Substitutions in a nanobody against ribosomal protein uS19

The target is small ribosomal subunit protein uS19.

Target sequence: MARSLKKGPFVDGHLMTKIEKLNETDKKQVVKTWSRRSTIFPQFIGHTIAVYDGRKHVPVFISEDMVGHKLGEFAPTRTYKGHASDDKKTRR

Starting nanobody, numbered sequentially rather than by an antibody scheme: QLQLVETGGGLVKPGGSLRLSCVVSGFTFGKSEMAWVRQAPGKELEWVSTIFISVSVPYYEDSVRGRFTISTDNAKNTLYLQMSSLKPEDTAVYYCARWRFVRSLGSYVYDPWGQGTQVTVSS

Predicted starting complex, target first:
């Protein structure tokens, strides 16, 4: 019996659908996504996915060793590190 | 051609160990995403672990991380779940299943399933 469960590695259904369509046609297009929390699946290998980083979509080429990680790990946000003092001259 | 045959369930005391096996027939085993799911008495189905076989990458539900290990023997088309430090709450029927994306649903589903193997953790 086929069933969907609430837990497991997450992937955005729209992202996976696009990837599968490209794999069916053996085409490589840059795929734009906002889904930073999607897990990288083996179907993604060889594709370039443009992942939103809070300002723009960063192209990320997917290789085999990236499977199991989240897309957002490869498009870091520009969040300030949270240093306790910010009196250094590097900030304007 | 895909067949799933589960073995290895049984009665075990708390703190004990079991290894579940799932023999898969089909030449696509190495490209599959396979999972273990379980159903405790009176509960909904619960995902336990997934493995991306092509790259040997495992993924675990938080409550079993560190106690259970999913693995494969690709030469034998066999999926394993090594369970250690078993607790009474691990009591369930354990199923192996192919975890497959269904584009019309926009989600993964478990299809096909094994018949399940009973694991009972009881003093």
């Amino acid at each position: 019996m086929a069933r969907s469960l609430k837990k497991g590695p997450f992937v955005d259904g729209h992202l996976m659908t696009k990837i599968e369509k490209l794999n069916e046609t053996d085409k490589k297009q840059v795929v734009k996504t906002w889904s930073r929390r999607s897990t990288i699946f083996p179907q993604f290998i060889g594709h370039t996915i443009a992942v939103y980083d809070g300002r723009k979509h960063v192209p990320v080429f997917i290789s085999e060793d990236m499977v199991g990680h989240k897309l957002g790990e490869f498009a870091p946000t520009r969040t300030y590190k949270g240093h306790a003092s910010d009196d250094k001259k590097t900030r304007r | 051609q895909l067949q799933l045959v589960e073995t290895g369930g049984g009665l075990v005391k708390p703190g004990g160990s079991l290894r579940l096996s799932c023999v898969v027939s089909g030449f696509t085993f190495g490209k599959s995403e396979m999972a273990w799911v379980r159903q405790a008495p009176g509960k909904e189905l619960e995902w336990v672990s997934t493995i991306f076989i092509s790259v040997s990458v495992p993924y675990y539900e938080d409550s079993v991380r560190g106690r259970f290990t999913i693995s494969t023997d690709n030469a034998k088309n066999t999926l394993y779940l090594q369970m250690s430090s078993l607790k009474p709450e691990d009591t369930a029927v354990y199923y192996c299943a192919r975890w497959r994306f269904v584009r019309s649903l926009g989600s993964y589903v478990y299809d096909p399933w094994g018949q399940g193997t009973q694991v009972t953790v009881s003093s």

Every structure and binding outcome here is a computer prediction, not a measurement.

The first trial makes the substitution V55T in the binder's CDR2, where Val55 rests against target Glu64 and Val67. For this variant, predicted affinity falls relative to the starting design, which remains the baseline. The model cannot place the variant reliably, so there are no new contacts to inspect. Threonine resembles valine with a hydroxyl in place of a methyl, and that polar group may lack a partner in this setting.

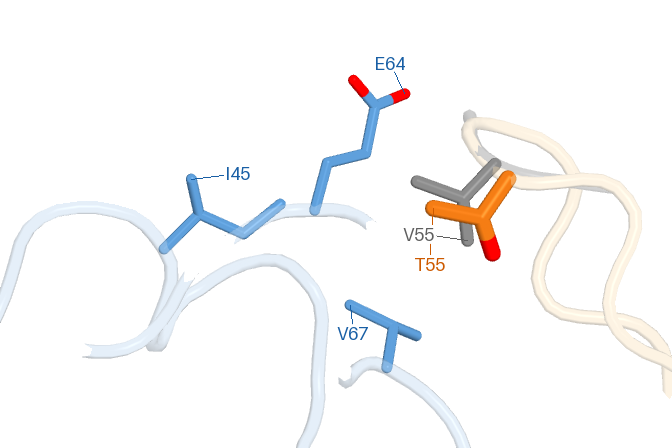
V55T near target Ile45, Glu64 and Val67, with the old side chain in gray, the new one in orange and target residues in blue. Here and below, any dashes link polar atoms that lie close in one sampled model; the text goes by what most predictions agree on, which may be fewer bonds.

Next comes S104E in CDR3, where binder Ser104 has no lasting contact with the target. With this substitution, the binder is expected to bind about equally well, and the baseline stays. Glu104 finds no steady partner either. Binder Leu45 and Thr50 lose contact with target Leu5 and Pro9, respectively, at no evident cost.

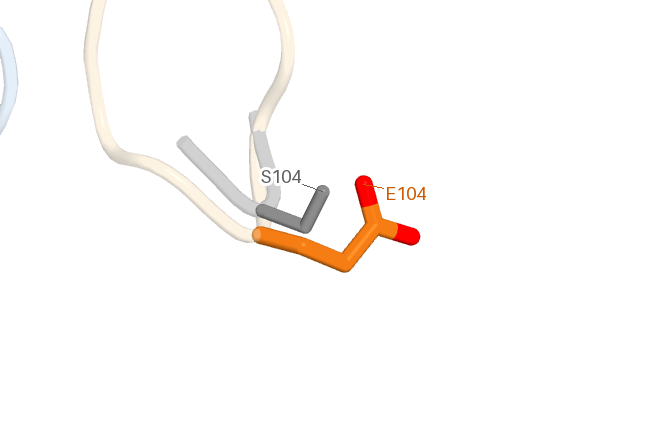
S104E, with no target residue near enough to draw.

The third trial combines two substitutions, E33V/V55T. Binder Glu33, in CDR1, only grazes target Pro42 and Gln43, while Val55 lies against target Glu64 and Val67. By the model's reckoning, this variant is a stronger binder, and it becomes the baseline. Val33 packs against target Phe41 and Pro42. Thr55 meets target Asp65 and Val67 and hydrogen-bonds to the Val67 backbone. Among other shifts, binder Phe52 and Val57 reach target Gly68.

Since V55T alone fares worse, E33V helps when Thr55 is present, although it is not tested by itself. A small nonpolar residue plausibly suits the target's Phe41 and Pro42 rings better than a carboxylate does, and may let CDR2 settle where the threonine hydroxyl has a partner.

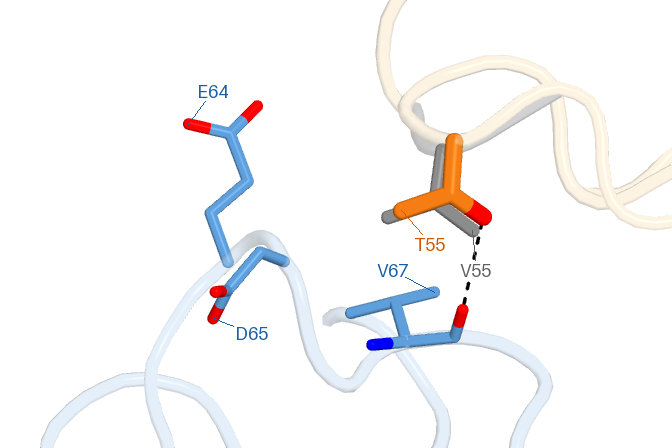
V55T near target Glu64, Asp65 and Val67, with the old binder laid onto the new pose.

V33W then puts tryptophan where binder Val33 touches target Phe41 and Pro42. If the binder takes on this substitution, its predicted engagement is greatly impaired, so Val33 stays. No dependable pose emerges. Valine and tryptophan are both hydrophobic, which suggests that the trouble is size: the indole probably has too little room.

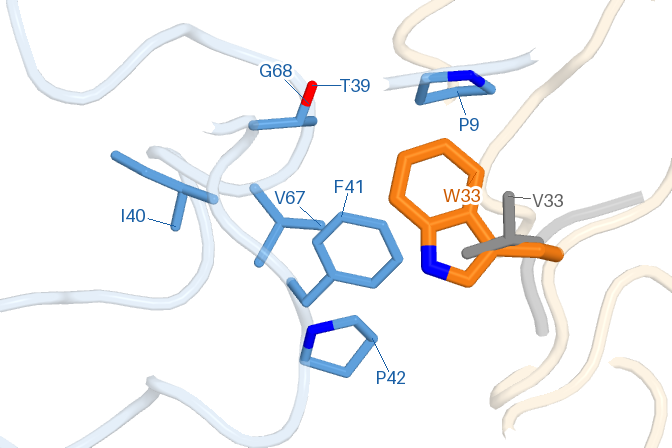
V33W among target Pro9, Thr39, Ile40, Phe41, Pro42, Val67 and Gly68.

R103L changes binder Arg103 in CDR3, which touches target Thr17 and forms a salt bridge with target Glu24. Introduce leucine and the result is an improvement in predicted binding, so R103L is carried forward. Leu103 lies along a target helix, against Thr17, Glu20 and Lys21. Elsewhere, binder Tyr59 gains target Lys70, and binder Trp47 loses target Pro9. Glutamate and lysine have nonpolar stems beneath their charged tips, and covering these may be worth more than a salt bridge that competes with water.

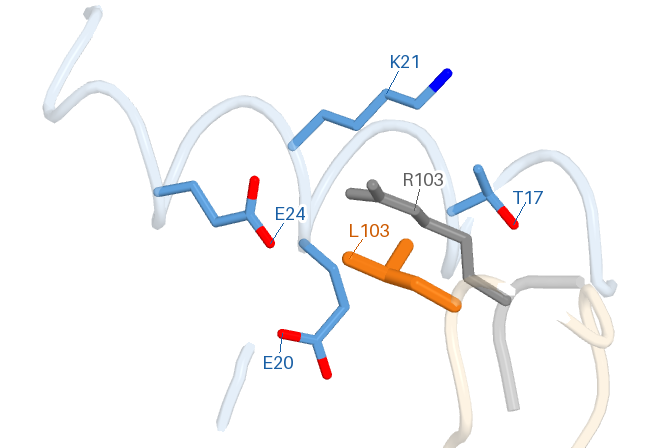
R103L beside target Thr17, Glu20, Lys21 and Glu24.

L105R places a charge in CDR3 at binder Leu105, which has no steady partner on the target. Predicted affinity stays about the same, and the baseline keeps leucine. Arg105 makes no lasting contact either, which probably explains the tolerance. Binder Trp47 and Tyr59 pick up target Pro9 and Thr39, respectively, while binder Val109 loses target Ala2, with no clear net effect.

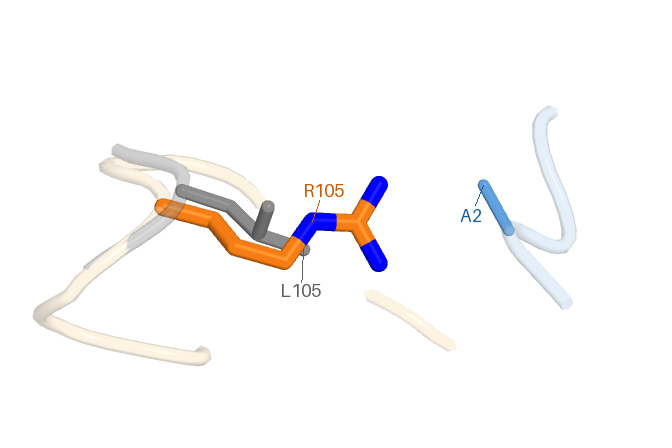
L105R, shown with target Ala2.

S56G removes the side chain of binder Ser56, a CDR2 residue without persistent target contacts. For this variant, computed affinity stays roughly level, and the baseline is unchanged. Gly56 likewise stays out of the interface. Although its neighbors on both sides touch the target, the serine side chain appears dispensable.

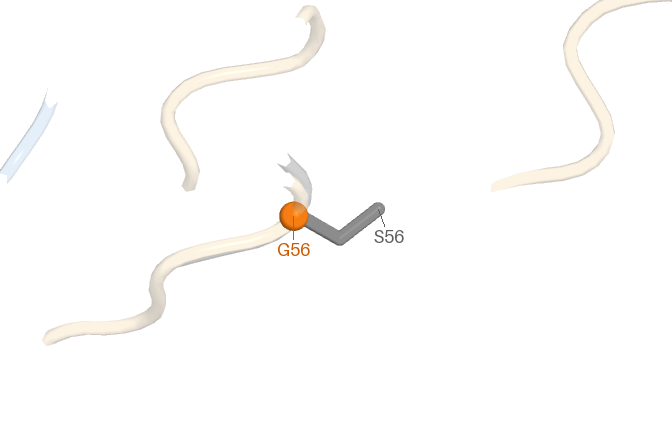
S56G, with no target residue within drawing distance.

F52Y adds a hydroxyl to binder Phe52, whose ring extends from CDR2 among target Pro9, Thr39, Phe41, Val67 and Gly68. If this substitution is made, the binder is predicted to bind far worse, and Phe52 is retained. The model finds no convincing placement for the variant. The ring's surroundings suggest a snug, largely nonpolar site, where a hydroxyl could clash or be buried without a hydrogen bond.

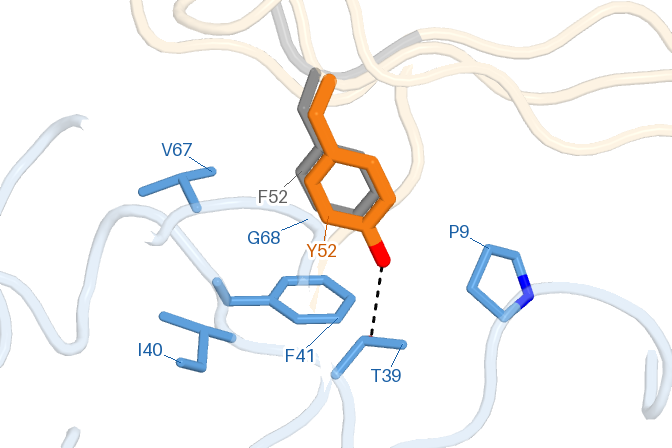
F52Y among target Pro9, Thr39, Ile40, Phe41, Val67 and Gly68.

T55V restores the original residue at binder Thr55, which touches target Asp65 and Val67 and hydrogen-bonds to the latter's backbone. The model rates this variant a much weaker binder than the baseline, so threonine stays. Val55 contacts target Glu64 and Val67, but its side chain cannot make the hydrogen bond. Binder Val57 and Tyr59 lose target Gly68 and Lys70, respectively, and a salt bridge from binder Glu61 to target Lys7 disappears. With Val33 present, unlike in the first trial, the hydroxyl seems to help hold this whole stretch against the target.

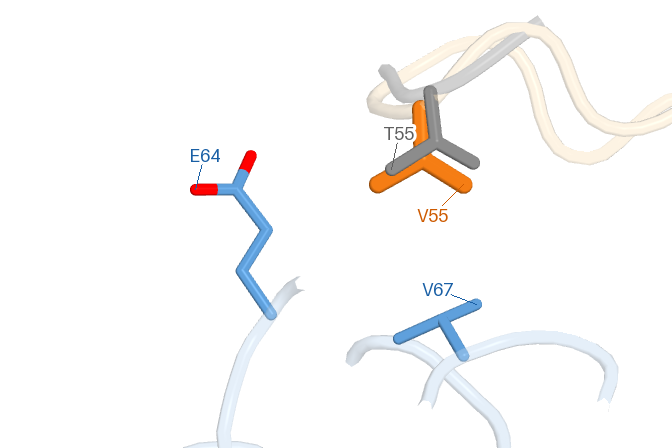
T55V near target Glu64 and Val67, with the old binder superimposed on the new pose.

Y108W enlarges binder Tyr108 in CDR3, which at this stage hydrogen-bonds through its own backbone to target Ser4 and also bonds to the backbone of target Leu5. With tryptophan here, modelled engagement is impaired, and the substitution is dropped. Trp108 packs against target Val11, Met16 and Phe41, but the hydrogen bonds are gone and binder Val37 loses target Leu5. Accommodating the larger ring may disturb the fit of the target's N-terminal segment more than the new packing can repay.

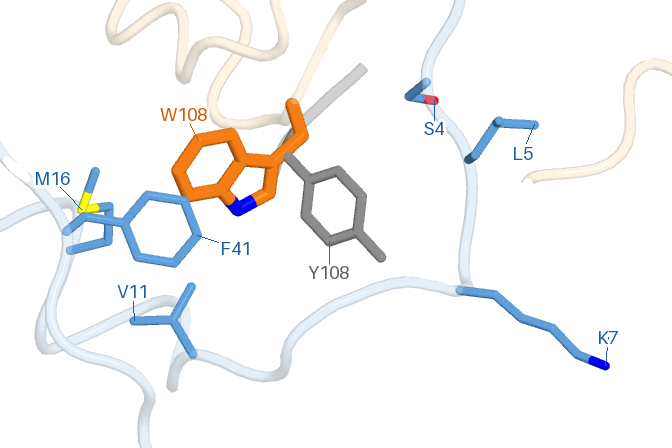
Y108W with target Ser4, Leu5, Lys7, Val11, Met16 and Phe41.

Y108S shrinks the same tyrosine, with its bonds to target Ser4 and Leu5, to a small polar residue. Introduce serine and predicted binding improves, giving a new baseline. Ser108 only brushes those target residues, while binder Trp47 gains target Pro9 and binder Tyr59 gains target Thr39. The same gains accompany L105R without benefit, so the contacts do not readily explain the result. Relief of crowding is one possibility, consistent with serine faring better than tyrosine and tryptophan faring worse.

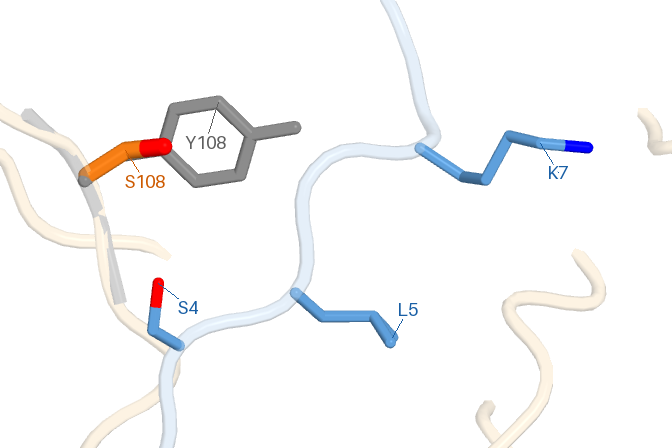
Y108S beside target Ser4, Leu5 and Lys7.

T55V is now tried with Ser108 in place, where binder Thr55 still touches target Asp65 and Val67 and bonds to the Val67 backbone. Predicted affinity goes down, and the baseline holds. Val55 again meets target Glu64 and Val67 without the bond. Binder Phe52 and Val57 lose target Gly68, and binder Val33 loses target Phe41. New contacts from binder Phe52 to target Pro42 and from binder Phe101 to target Gly13 apparently do not compensate.

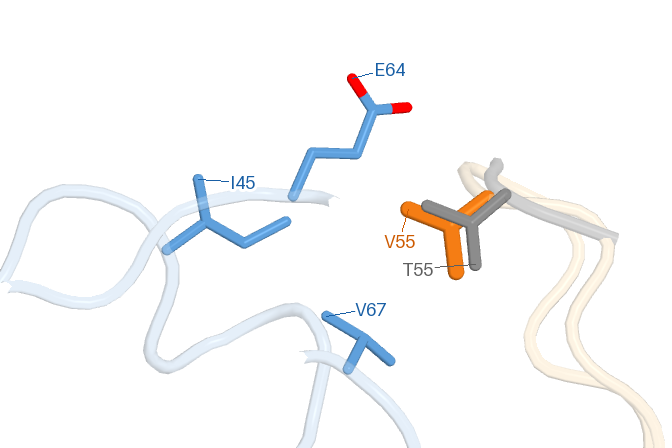
T55V with target Ile45, Glu64 and Val67, the old binder overlaid on the new pose.

F52Y is also repeated on this baseline, with binder Phe52 still surrounded by target Pro9, Thr39, Phe41, Val67 and Gly68. For this variant, computed affinity falls sharply, and phenylalanine stays. Once more there is no trustworthy pose. The same result in a second background supports the inference that this site cannot accommodate the hydroxyl.

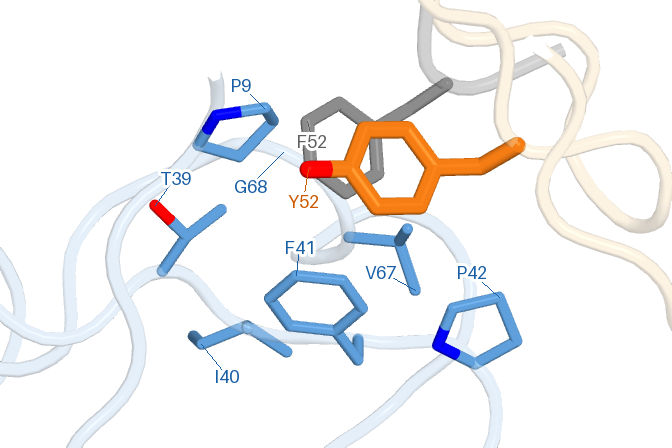
F52Y among target Pro9, Thr39, Ile40, Phe41, Pro42, Val67 and Gly68.

W99R replaces binder Trp99, a CDR3 residue lying against target Met16 and Phe41. With arginine here, the binder is expected to bind better, and W99R joins the baseline. Arg99 keeps contact with target Phe41, reaches target Leu5 and hydrogen-bonds to the backbone of target Pro9. Binder Val37 and Leu45 lose target Leu5 and Arg3, respectively. Arginine probably succeeds because its flexible stem still packs while its tip donates a hydrogen bond to the proline's carbonyl.

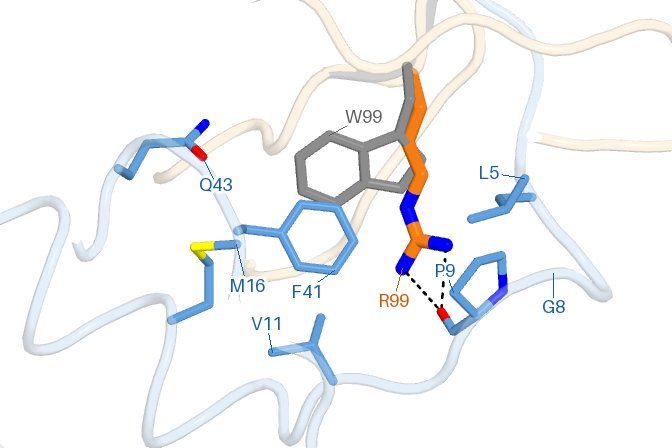
W99R with target Leu5, Gly8, Pro9, Val11, Met16, Phe41 and Gln43.

D111N removes the charge from binder Asp111, which touches target Ala2 from CDR3. By the model's reckoning, this variant is about as good a binder as the baseline, which keeps aspartate. Asn111 makes the same contact, suggesting that the charge matters little. Binder Val37 and Leu45 regain target Leu5 and Arg3 without clear benefit.

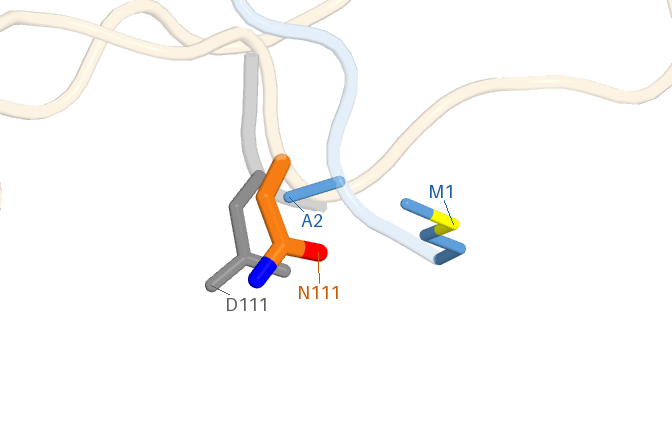
D111N beside target Met1 and Ala2.

T55V is tested again, now alongside Arg99, with binder Thr55 on target Asp65 and Val67 and bonded to the Val67 backbone as before. If the binder takes on valine, its predicted engagement is severely impaired, so Thr55 remains. Val55 touches only target Val67. Binder Val57 loses target Gly68 and His69, and binder Val33 loses target Pro42, although binder Val37 regains target Leu5. The hydrogen bond again appears to position the neighboring residues as well.

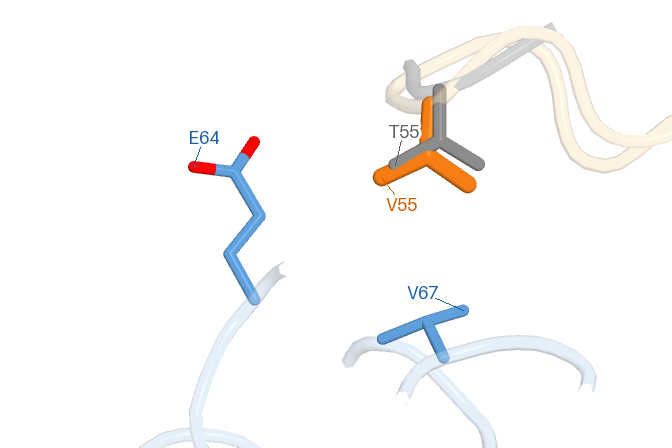
T55V beside target Glu64 and Val67, with the old binder laid onto the new pose.

The best design overall carries E33V/V55T/W99R/R103L/Y108S. It is predicted to bind far better than the starting nanobody, and its interface is modelled with confidence.

Final sequence: QLQLVETGGGLVKPGGSLRLSCVVSGFTFGKSVMAWVRQAPGKELEWVSTIFISTSVPYYEDSVRGRFTISTDNAKNTLYLQMSSLKPEDTAVYYCARRRFVLSLGSSVYDPWGQGTQVTVSS

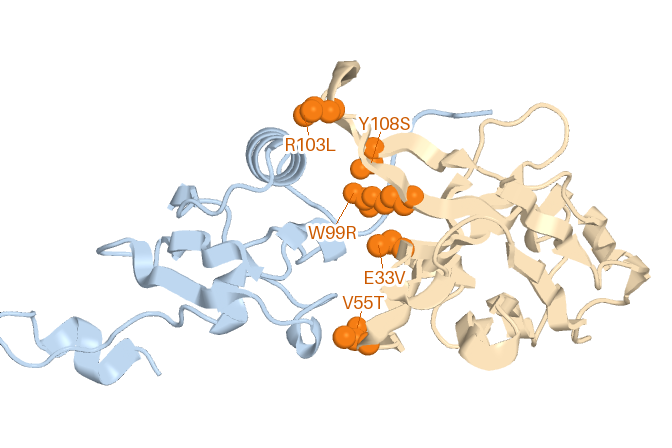
The whole final complex, with the target in pale blue, the binder in pale orange and the side chains that differ from the start as orange spheres.

The predictions favor a binder that fits closely around target Pro9, Phe41 and Val67. This calls for phenylalanine at binder position 52 and a small hydrophobic residue such as valine at 33, with binder Trp47 and Thr50 also covering target Pro9. Around that core, they favor side chains that hydrogen-bond to the target's backbone: arginine at 99, and threonine at 55 when paired with Val33. Binder Tyr59 also bonds to the backbone of target Gly68, and binder Tyr110 pairs backbone to backbone with target Arg3, though neither is tested by substitution. Along the target helix around Thr17, the preference is for nonpolar packing by leucine at 103, alongside the unchanged binder Phe101. At 108, a small residue such as serine does best.

The choices to avoid, according to the model, are tryptophan at binder positions 33 and 108, tyrosine at 52, and valine at 55 once Val33 is in place. The substitutions tried at 56, 104, 105 and 111 make little difference to predicted binding.